The chemical problem at this site was how to cover exposed hydrophobic side chains while accommodating the charges around them. The target, a BrnT family toxin from Oligoflexus, offered leucine, valine and aromatic rings interspersed with glutamate, arginine and lysine. Nothing was tested at the bench, so all structures and effects on binding here are computed predictions.

Target sequence: MQFSWDDSKNKANQEKHGLSFEDVIPVFSDEWSIVRPDPDHTEERWVILGTARYLVVVVAVYSYRDDIIRIISARKATAKERRSYEEK

Starting binder: MSAEEELEELMKRVPPKYVKAFRERFEALKPYMDLEQVIDGLKYYSDPEDQGEVLMQALVIAARRRRRAQ

Predicted structure:
């Protein structure tokens, strides 16, 4: 499984949310992650809620094609989202 | 310094509500916990609320590992 992203979006995400996309990668190996479709008419995107590096729970938006995960954005989960994740 | 001693030192700066909740479950879940991962998380964050959430997430992961081992 390979990962890609736009470097300028990764930089912006670090400035805005304090999260690099590198730190998000472990979410995609999280057995207890929660995945749902992102309703976007232009391309197929997904939202994943799971544990990232340093034990932070995050919500990430990604697309998946040809065994490549493209990370689009990521943020820390809200308290409500963490509770939903923790109940699994 | 042992991992457990280092964890105790790092927890001194974490808000008491998180430390109390963590201690209530720590001994039962310790065999399923990666203490170095917890220590790394506590060192990474400077915001006390984030540090508290590291402790809570450590409990969640350990509890899941325990259930899987059953």
């Amino acid at each position: 499984m390979q990962f890609s992203w736009d470097d300028s979006k990764n930089k912006a995400n670090q400035e805005k949310h304090g999260l690099s996309f590198e730190d998000v990668i472990p979410v995609f190996s999280d057995e207890w992650s929660i995945v749902r479709p992102d309703p976007d008419h232009t391309e197929e995107r997904w939202v994943i809620l799971g544990t990232a590096r340093y034990l932070v729970v995050v919500v990430a938006v990604y697309s998946y094609r040809d065994d490549i995960i493209r990370i689009i954005s990521a943020r820390k989960a809200t308290a409500k989202e963490r509770r939903s994740y923790e109940e699994k | 310094m042992s991992a457990e001693e280092e964890l105790e030192e790092l927890m001194k700066r974490v808000p008491p509500k998180y430390v109390k909740a963590f201690r209530e479950r720590f001994e039962a879940l310790k065999p399923y916990m990666d203490l170095e991962q917890v220590i790394d998380g506590l060192k990474y964050y400077s915001d006390p609320e984030d540090q508290g959430e590291v402790l809570m997430q450590a409990l969640v992961i350990a509890a899941r590992r325990r259930r899987r081992a059953q």

The 70-residue binder met the target mainly through helices 3 and 4 and the loop between them. Each trial was compared with the template, meaning the best design up to that point.

Trial 1 set Val38 to Gln, Tyr44 to Val and Arg68 to His against the template, and the predicted advantage went heavily to the template. In helix 3, Val38 had grazed the target's Leu55 and Tyr44 had rested on its Tyr54, while Arg68 in helix 4 had formed a salt bridge with its Glu31. The variant had no reliable docked position, so the cause could not be traced.

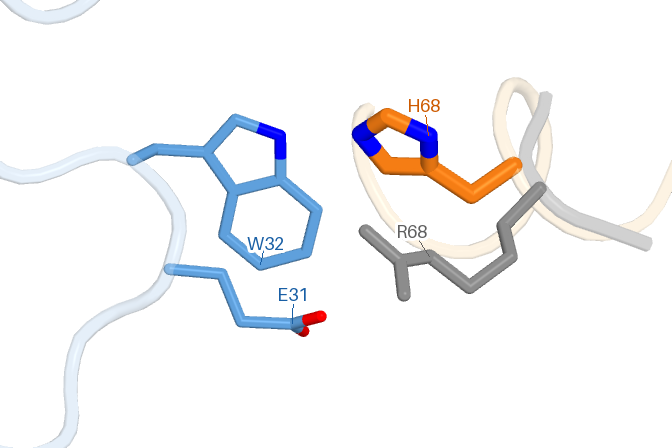
Arg68 to His, overlaid on the template's pose near target Glu31 and Trp32, with the old side chain gray, the new one orange and target residues blue. The close-ups each come from a single predicted structure, whose polar contacts are dashed; the text follows the consensus of the predictions, so the two can differ.

In trial 2, Tyr44 to Arg alone was predicted to benefit binding. Arginine kept the packing on the target's Tyr54 and added a hydrogen bond to the backbone of its Gly18, plausibly thanks to its long reach and donor-rich tip. Binder Asp40 also settled against Tyr54, although binder Arg67 lost a hydrogen bond to the target's Lys88 backbone. This variant became the template.

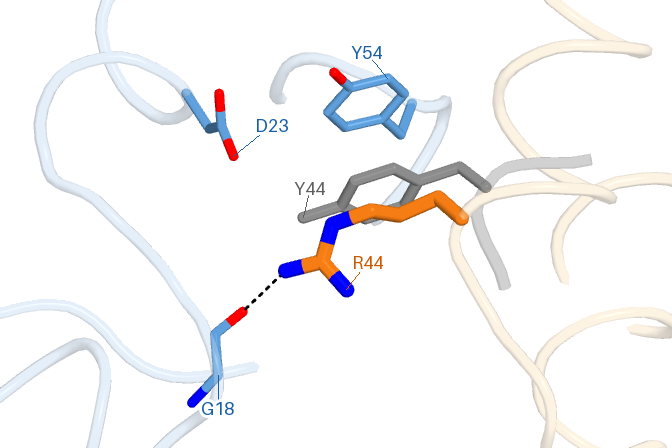
Tyr44 to Arg, with target Gly18, Asp23 and Tyr54.

Trial 3 introduced Gly41 to Ala, Tyr45 to Glu and Gln57 to Arg, and the result was a steep decline in predicted binding. Gly41 in helix 3 had lain just beside the target's Tyr54, and Tyr45 in the loop had covered its Tyr54 and Val56. Gln57 in helix 4 had hydrogen-bonded to target Thr51 and packed on Leu55 and Val57. Two new charges against largely nonpolar surface may have been costly, but no trustworthy complex emerged to show it.

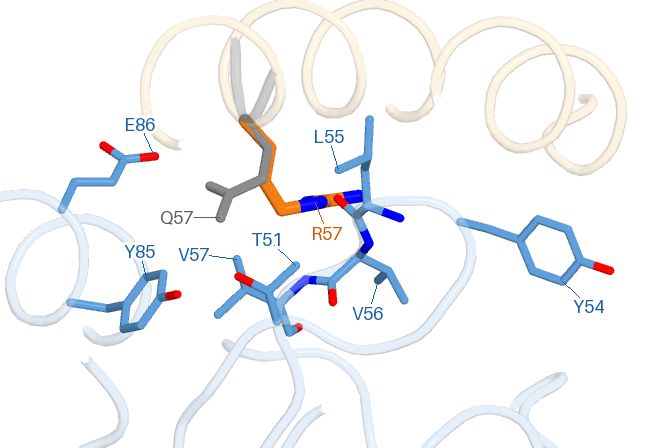
Gln57 to Arg, overlaid on the template's pose near target Thr51, Leu55 and Val57.

Arg67 to Glu with Arg68 to Leu, in trial 4, left a much weaker predicted binder. Near the end of helix 4, Arg67 had only brushed the target's Lys88, whereas Arg68 had paired with its Glu31. Leucine cannot make that salt bridge, a possible explanation, though the charge reversal next door could also have contributed and the new pose was uncertain.

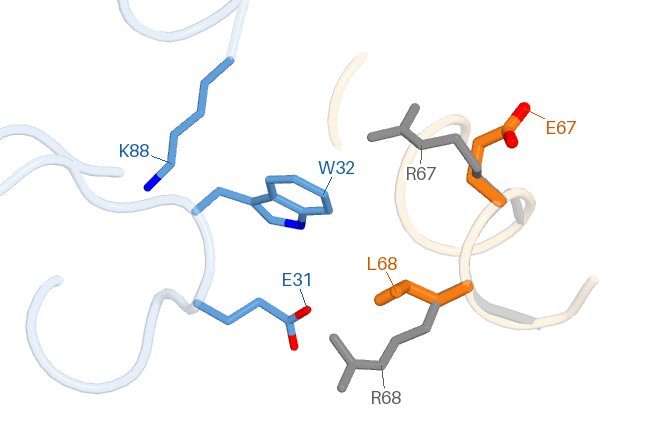
Arg68 to Leu and Arg67 to Glu, with target Glu31, Trp32 and Lys88.

In trial 5, the complex bearing Arg44 to Thr, Glu53 to Tyr and Arg64 to Trp was predicted to be far looser than the template's. Threonine was probably too short for Arg44's hydrogen bond to target Gly18. In helix 4, Glu53 had formed a salt bridge with the target's Arg82, and Arg64 had packed on its Trp32 and Tyr85, hydrogen-bonding to the latter's side chain and backbone. With all three replaced and no dependable pose, none could be singled out.

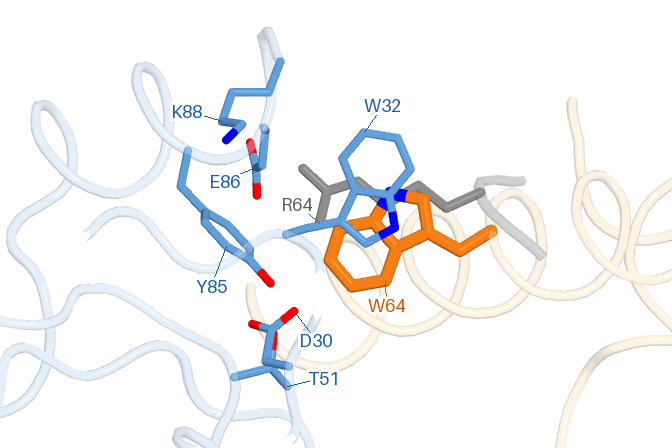
Arg64 to Trp, with target Trp32, Tyr85 and Glu86.

Trial 6 pitted Arg64 to Val alone against the template, and the prediction strongly favored the template. The variant could not be docked convincingly. A short, branched valine presumably could not span the target's Trp32 and Tyr85 as arginine had, and it is also a poorer helix former.

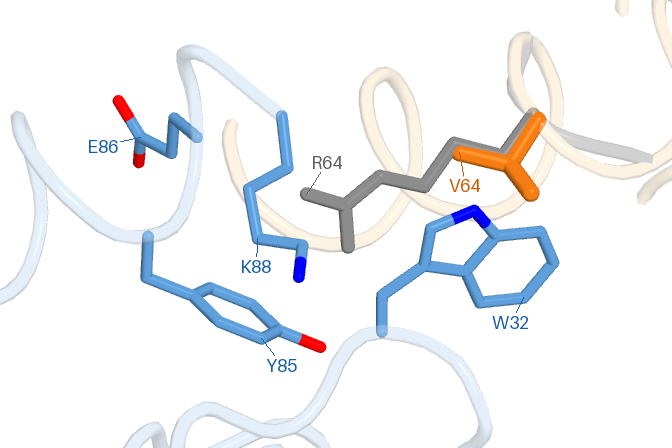
Arg64 to Val, overlaid on the template's pose near target Trp32 and Tyr85.

For predicted binding, Glu53 to Lys in trial 7 was about neutral. Lysine still packed on the target's Arg82, but put a positive charge where the salt bridge had been. Glutamate had itself sat close to the target's Glu86, so one repulsion may have been traded for another. The template stayed as it was.

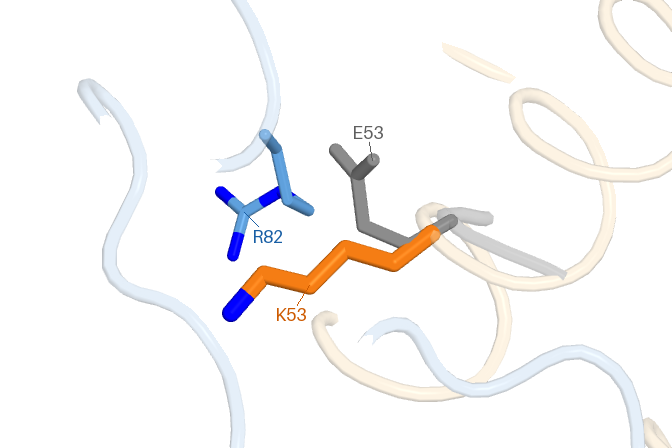
Glu53 to Lys, with target Arg82.

Introducing Gln37 to Phe in trial 8 brought a sharp drop in predicted binding. Gln37, in helix 3, had packed on the target's Leu55. Phenylalanine would seem a natural partner for leucine, yet no credible complex formed in the prediction. Perhaps the rigid ring did not fit where a flexible, polar side chain had.

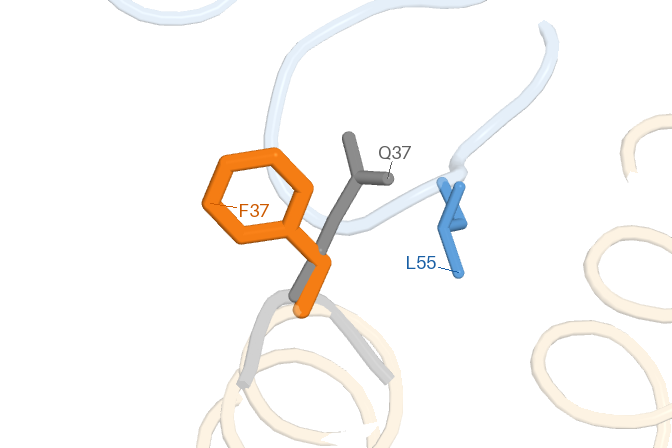
Gln37 to Phe, with target Leu55.

Trial 9, Asp40 to Thr with Glu53 to Tyr, made the binder much weaker in the prediction. Asp40 in helix 3 had leaned on the target's Tyr54, and Glu53 had paired with its Arg82. Both carboxylates were gone and the pose was unresolved. Tyr53 had now appeared in two poor variants, though never on its own.

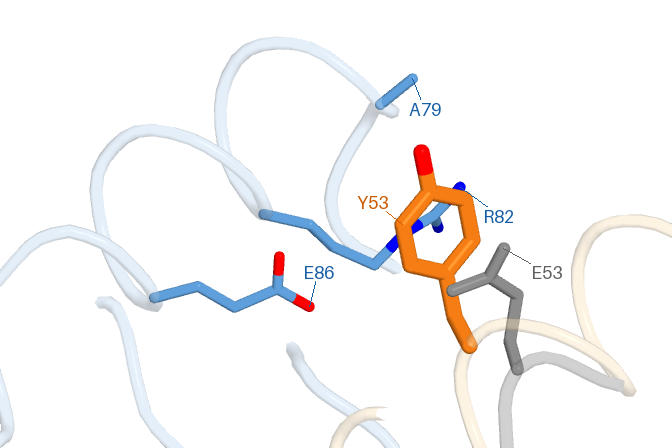
Glu53 to Tyr, with target Ala79, Arg82 and Glu86.

With Val38 to Trp, in trial 10, the computed complex was likely far looser than the template's. Valine had made only a glancing contact with the target's Leu55, and the variant found no clear docking position. Such a large ring may have crowded the interface or disturbed the binder's own helix packing.

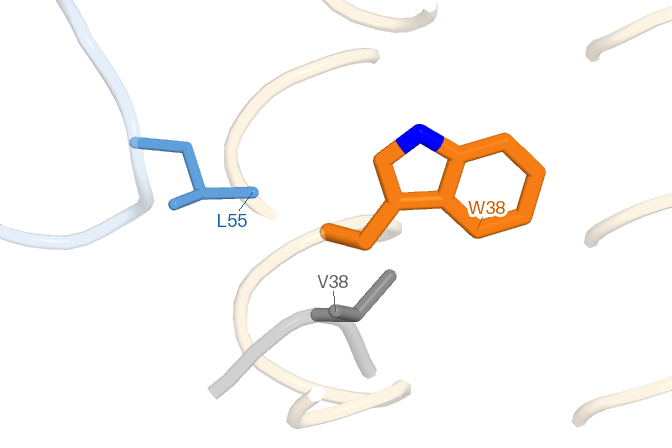
Val38 to Trp, with target Leu55.

Trial 11 compared Arg44 to His, Tyr45 to Asn and Gln57 to His with the template, and the predicted advantage went to the variant. His44 kept the packing on target Tyr54 but gave up the Gly18 hydrogen bond, and Asn45 only skimmed the surface that tyrosine had covered. His57 preserved glutamine's contacts with target Thr51, Leu55 and Val57, added packing on Tyr85 and Glu86, and hydrogen-bonded to Glu86. Binder Arg64, meanwhile, stopped packing on Tyr85.

A compact ring able to hydrogen-bond seemed well suited to the mixed surface around position 57, but its contribution was not isolated. All three mutations passed into the template.

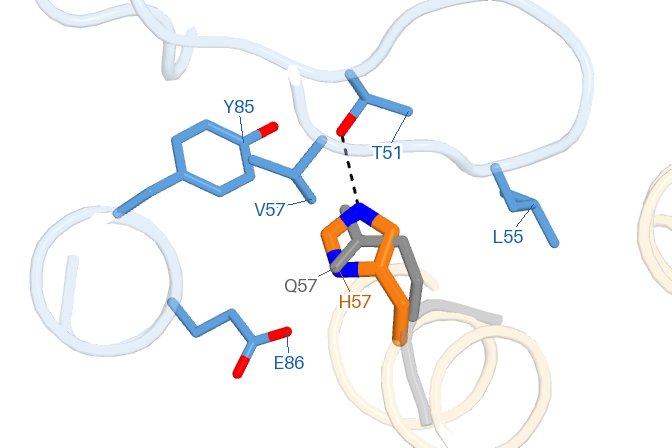
Gln57 to His, with target Thr51, Leu55, Val57, Tyr85 and Glu86.

Glu53 to Trp, in trial 12, was detrimental to predicted binding. Tryptophan packed on the target's Arg82 without the salt bridge. Since lysine had lost that bridge at no clear cost, the bulk or rigidity of the ring was the likelier problem.

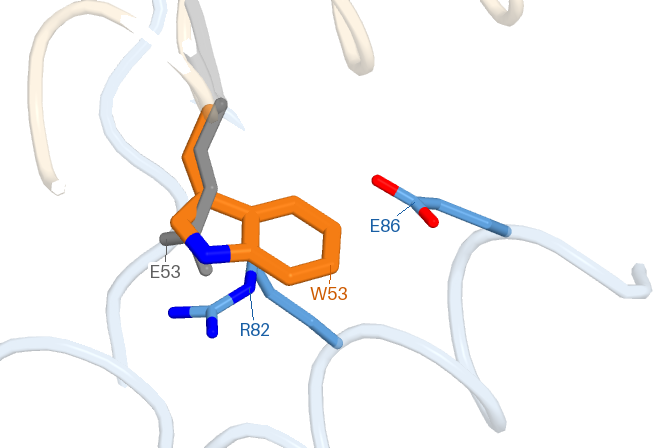
Glu53 to Trp, with target Arg82 and Glu86.

Trial 13 brought in Val60 to Ile and Arg64 to His, and predicted binding fell steeply. In helix 4, Ile60 packed on the target's Glu86 just as valine had. His64 still touched target Trp32 but lost both hydrogen bonds to Tyr85 and made no packing contact in return. That pointed toward position 64, without proving it.

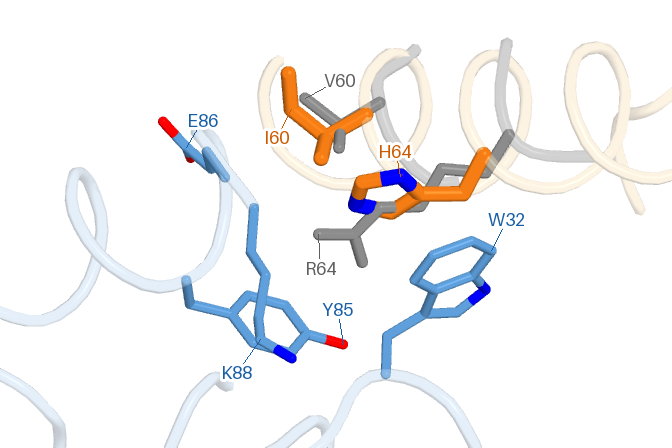
Arg64 to His and Val60 to Ile, with target Trp32, Tyr85 and Glu86.

Val38 to His, Asp40 to Gly and Ala58 to Ser, in trial 14, left a far weaker predicted binder. Val38 and helix 4's Ala58 had sat at the fringe of the target's Leu55, and Asp40 had packed on its Tyr54. Adding polarity beside leucine or putting glycine in a helix could each have hurt, but the pose was too uncertain to tell.

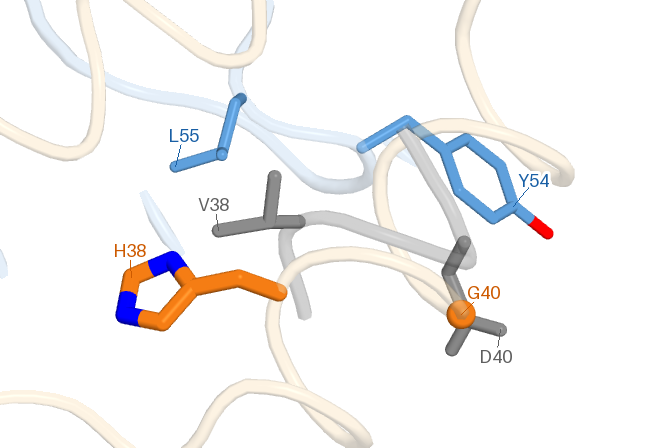
Asp40 to Gly and Val38 to His, overlaid on the template's pose near target Tyr54 and Leu55.

In trial 15, the complex with Val54 to Arg and Val60 to Ile was predicted to be about as tight as the template's. Arg54 in helix 4 kept valine's packing on the target's Leu55, presumably through its aliphatic stem, and Ile60 stayed on target Glu86. Binder Asp40 gained a salt bridge to target Arg53, and Arg64 again packed on Tyr85. Against that, binder Glu53 lost its packing on Arg82 and His57 its hydrogen bond to Glu86. These shifts may have cancelled, and neither mutation was kept.

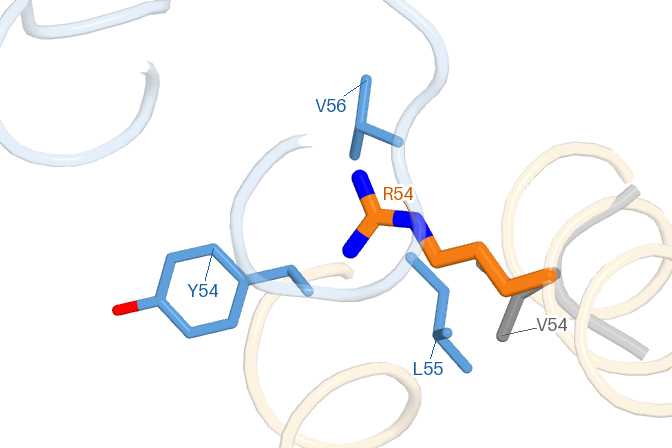
Val54 to Arg, with target Tyr54, Leu55 and Val56.

Trial 16 matched Glu4 to Leu and Val60 to Arg against the template, and the template held the predicted advantage. Position 4, in helix 1, had no persistent target contact with either residue. Arg60 packed on the target's Glu86 as valine had, but formed no salt bridge despite the opposite charges. The contacts did not explain the decline.

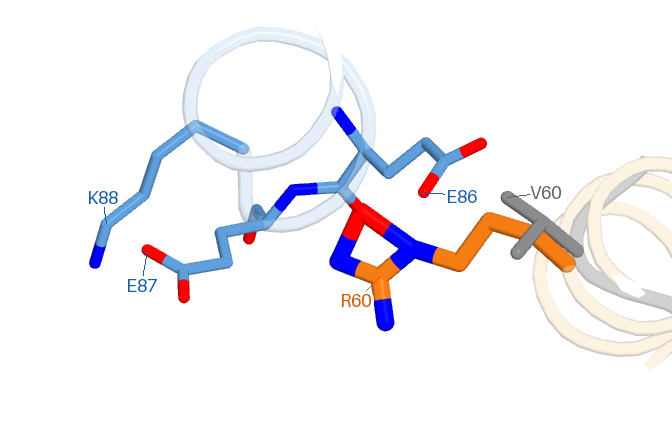
Val60 to Arg, with target Glu86, Glu87 and Lys88.

In trial 17, Asp40 to Glu with Arg64 to Met was beneficial for predicted binding. Glu40, one methylene longer, stayed on the target's Tyr54 and formed a salt bridge with its Arg53. Met64 gave up arginine's hydrogen bonds but packed on target Trp32, Tyr85 and Glu86. Binder Ile61 joined it on both rings, while His57 lost its hydrogen bond to Glu86. Methionine's flexible, nonpolar chain probably suited this aromatic patch, though the two mutations shared the credit. Both were kept.

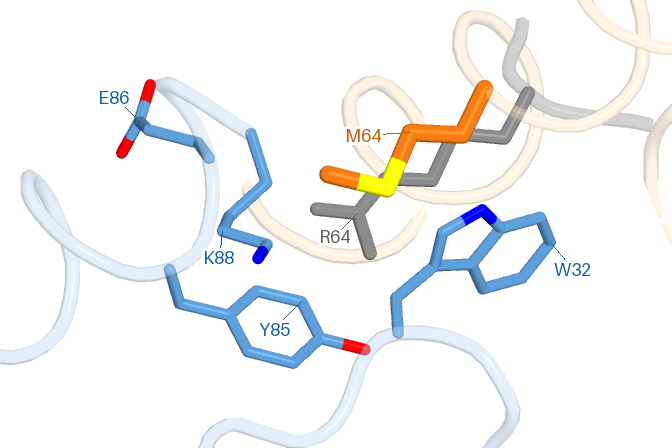
Arg64 to Met, with target Trp32, Tyr85 and Glu86.

That variant was the best overall, with a confidently modelled interface and far better predicted binding than the start. It carried Asp40 to Glu, Tyr44 to His, Tyr45 to Asn, Gln57 to His and Arg64 to Met, and its Asn45 hydrogen-bonded to the backbone of target Tyr54.

Final binder: MSAEEELEELMKRVPPKYVKAFRERFEALKPYMDLEQVIEGLKHNSDPEDQGEVLMHALVIAAMRRRRAQ

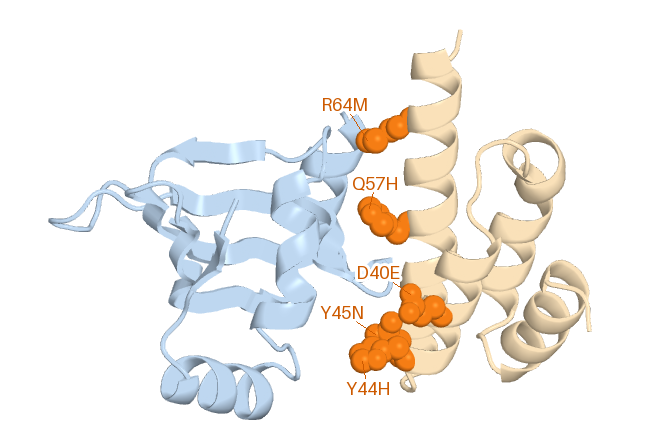
The whole final complex, with the target pale blue, the binder pale orange and side chains that differ from the start as orange spheres.

The predictions favored covering two patches on this target. Its strand residues Thr51, Leu55 and Val57 were met by a compact hydrogen-bonding ring at binder position 57, with Gln37 and Val54 also on Leu55. Its Trp32 and Tyr85 took a long, flexible side chain at binder position 64, methionine in the best design, supported by Ile61. The target's Tyr54 accepted several partners at binder position 44, including arginine and histidine.

Around these patches, the favored design placed binder Glu40, Asp50, Glu53 and Arg68 opposite target Arg53, Lys76, Arg82 and Glu31, respectively, although the charge at binder position 53 appeared negotiable. The clearest things to avoid were large aromatic rings at binder positions 37, 38 and 53 and a short, branched residue at 64. Replacing Arg68 also looked risky, but it was only ever changed alongside other residues.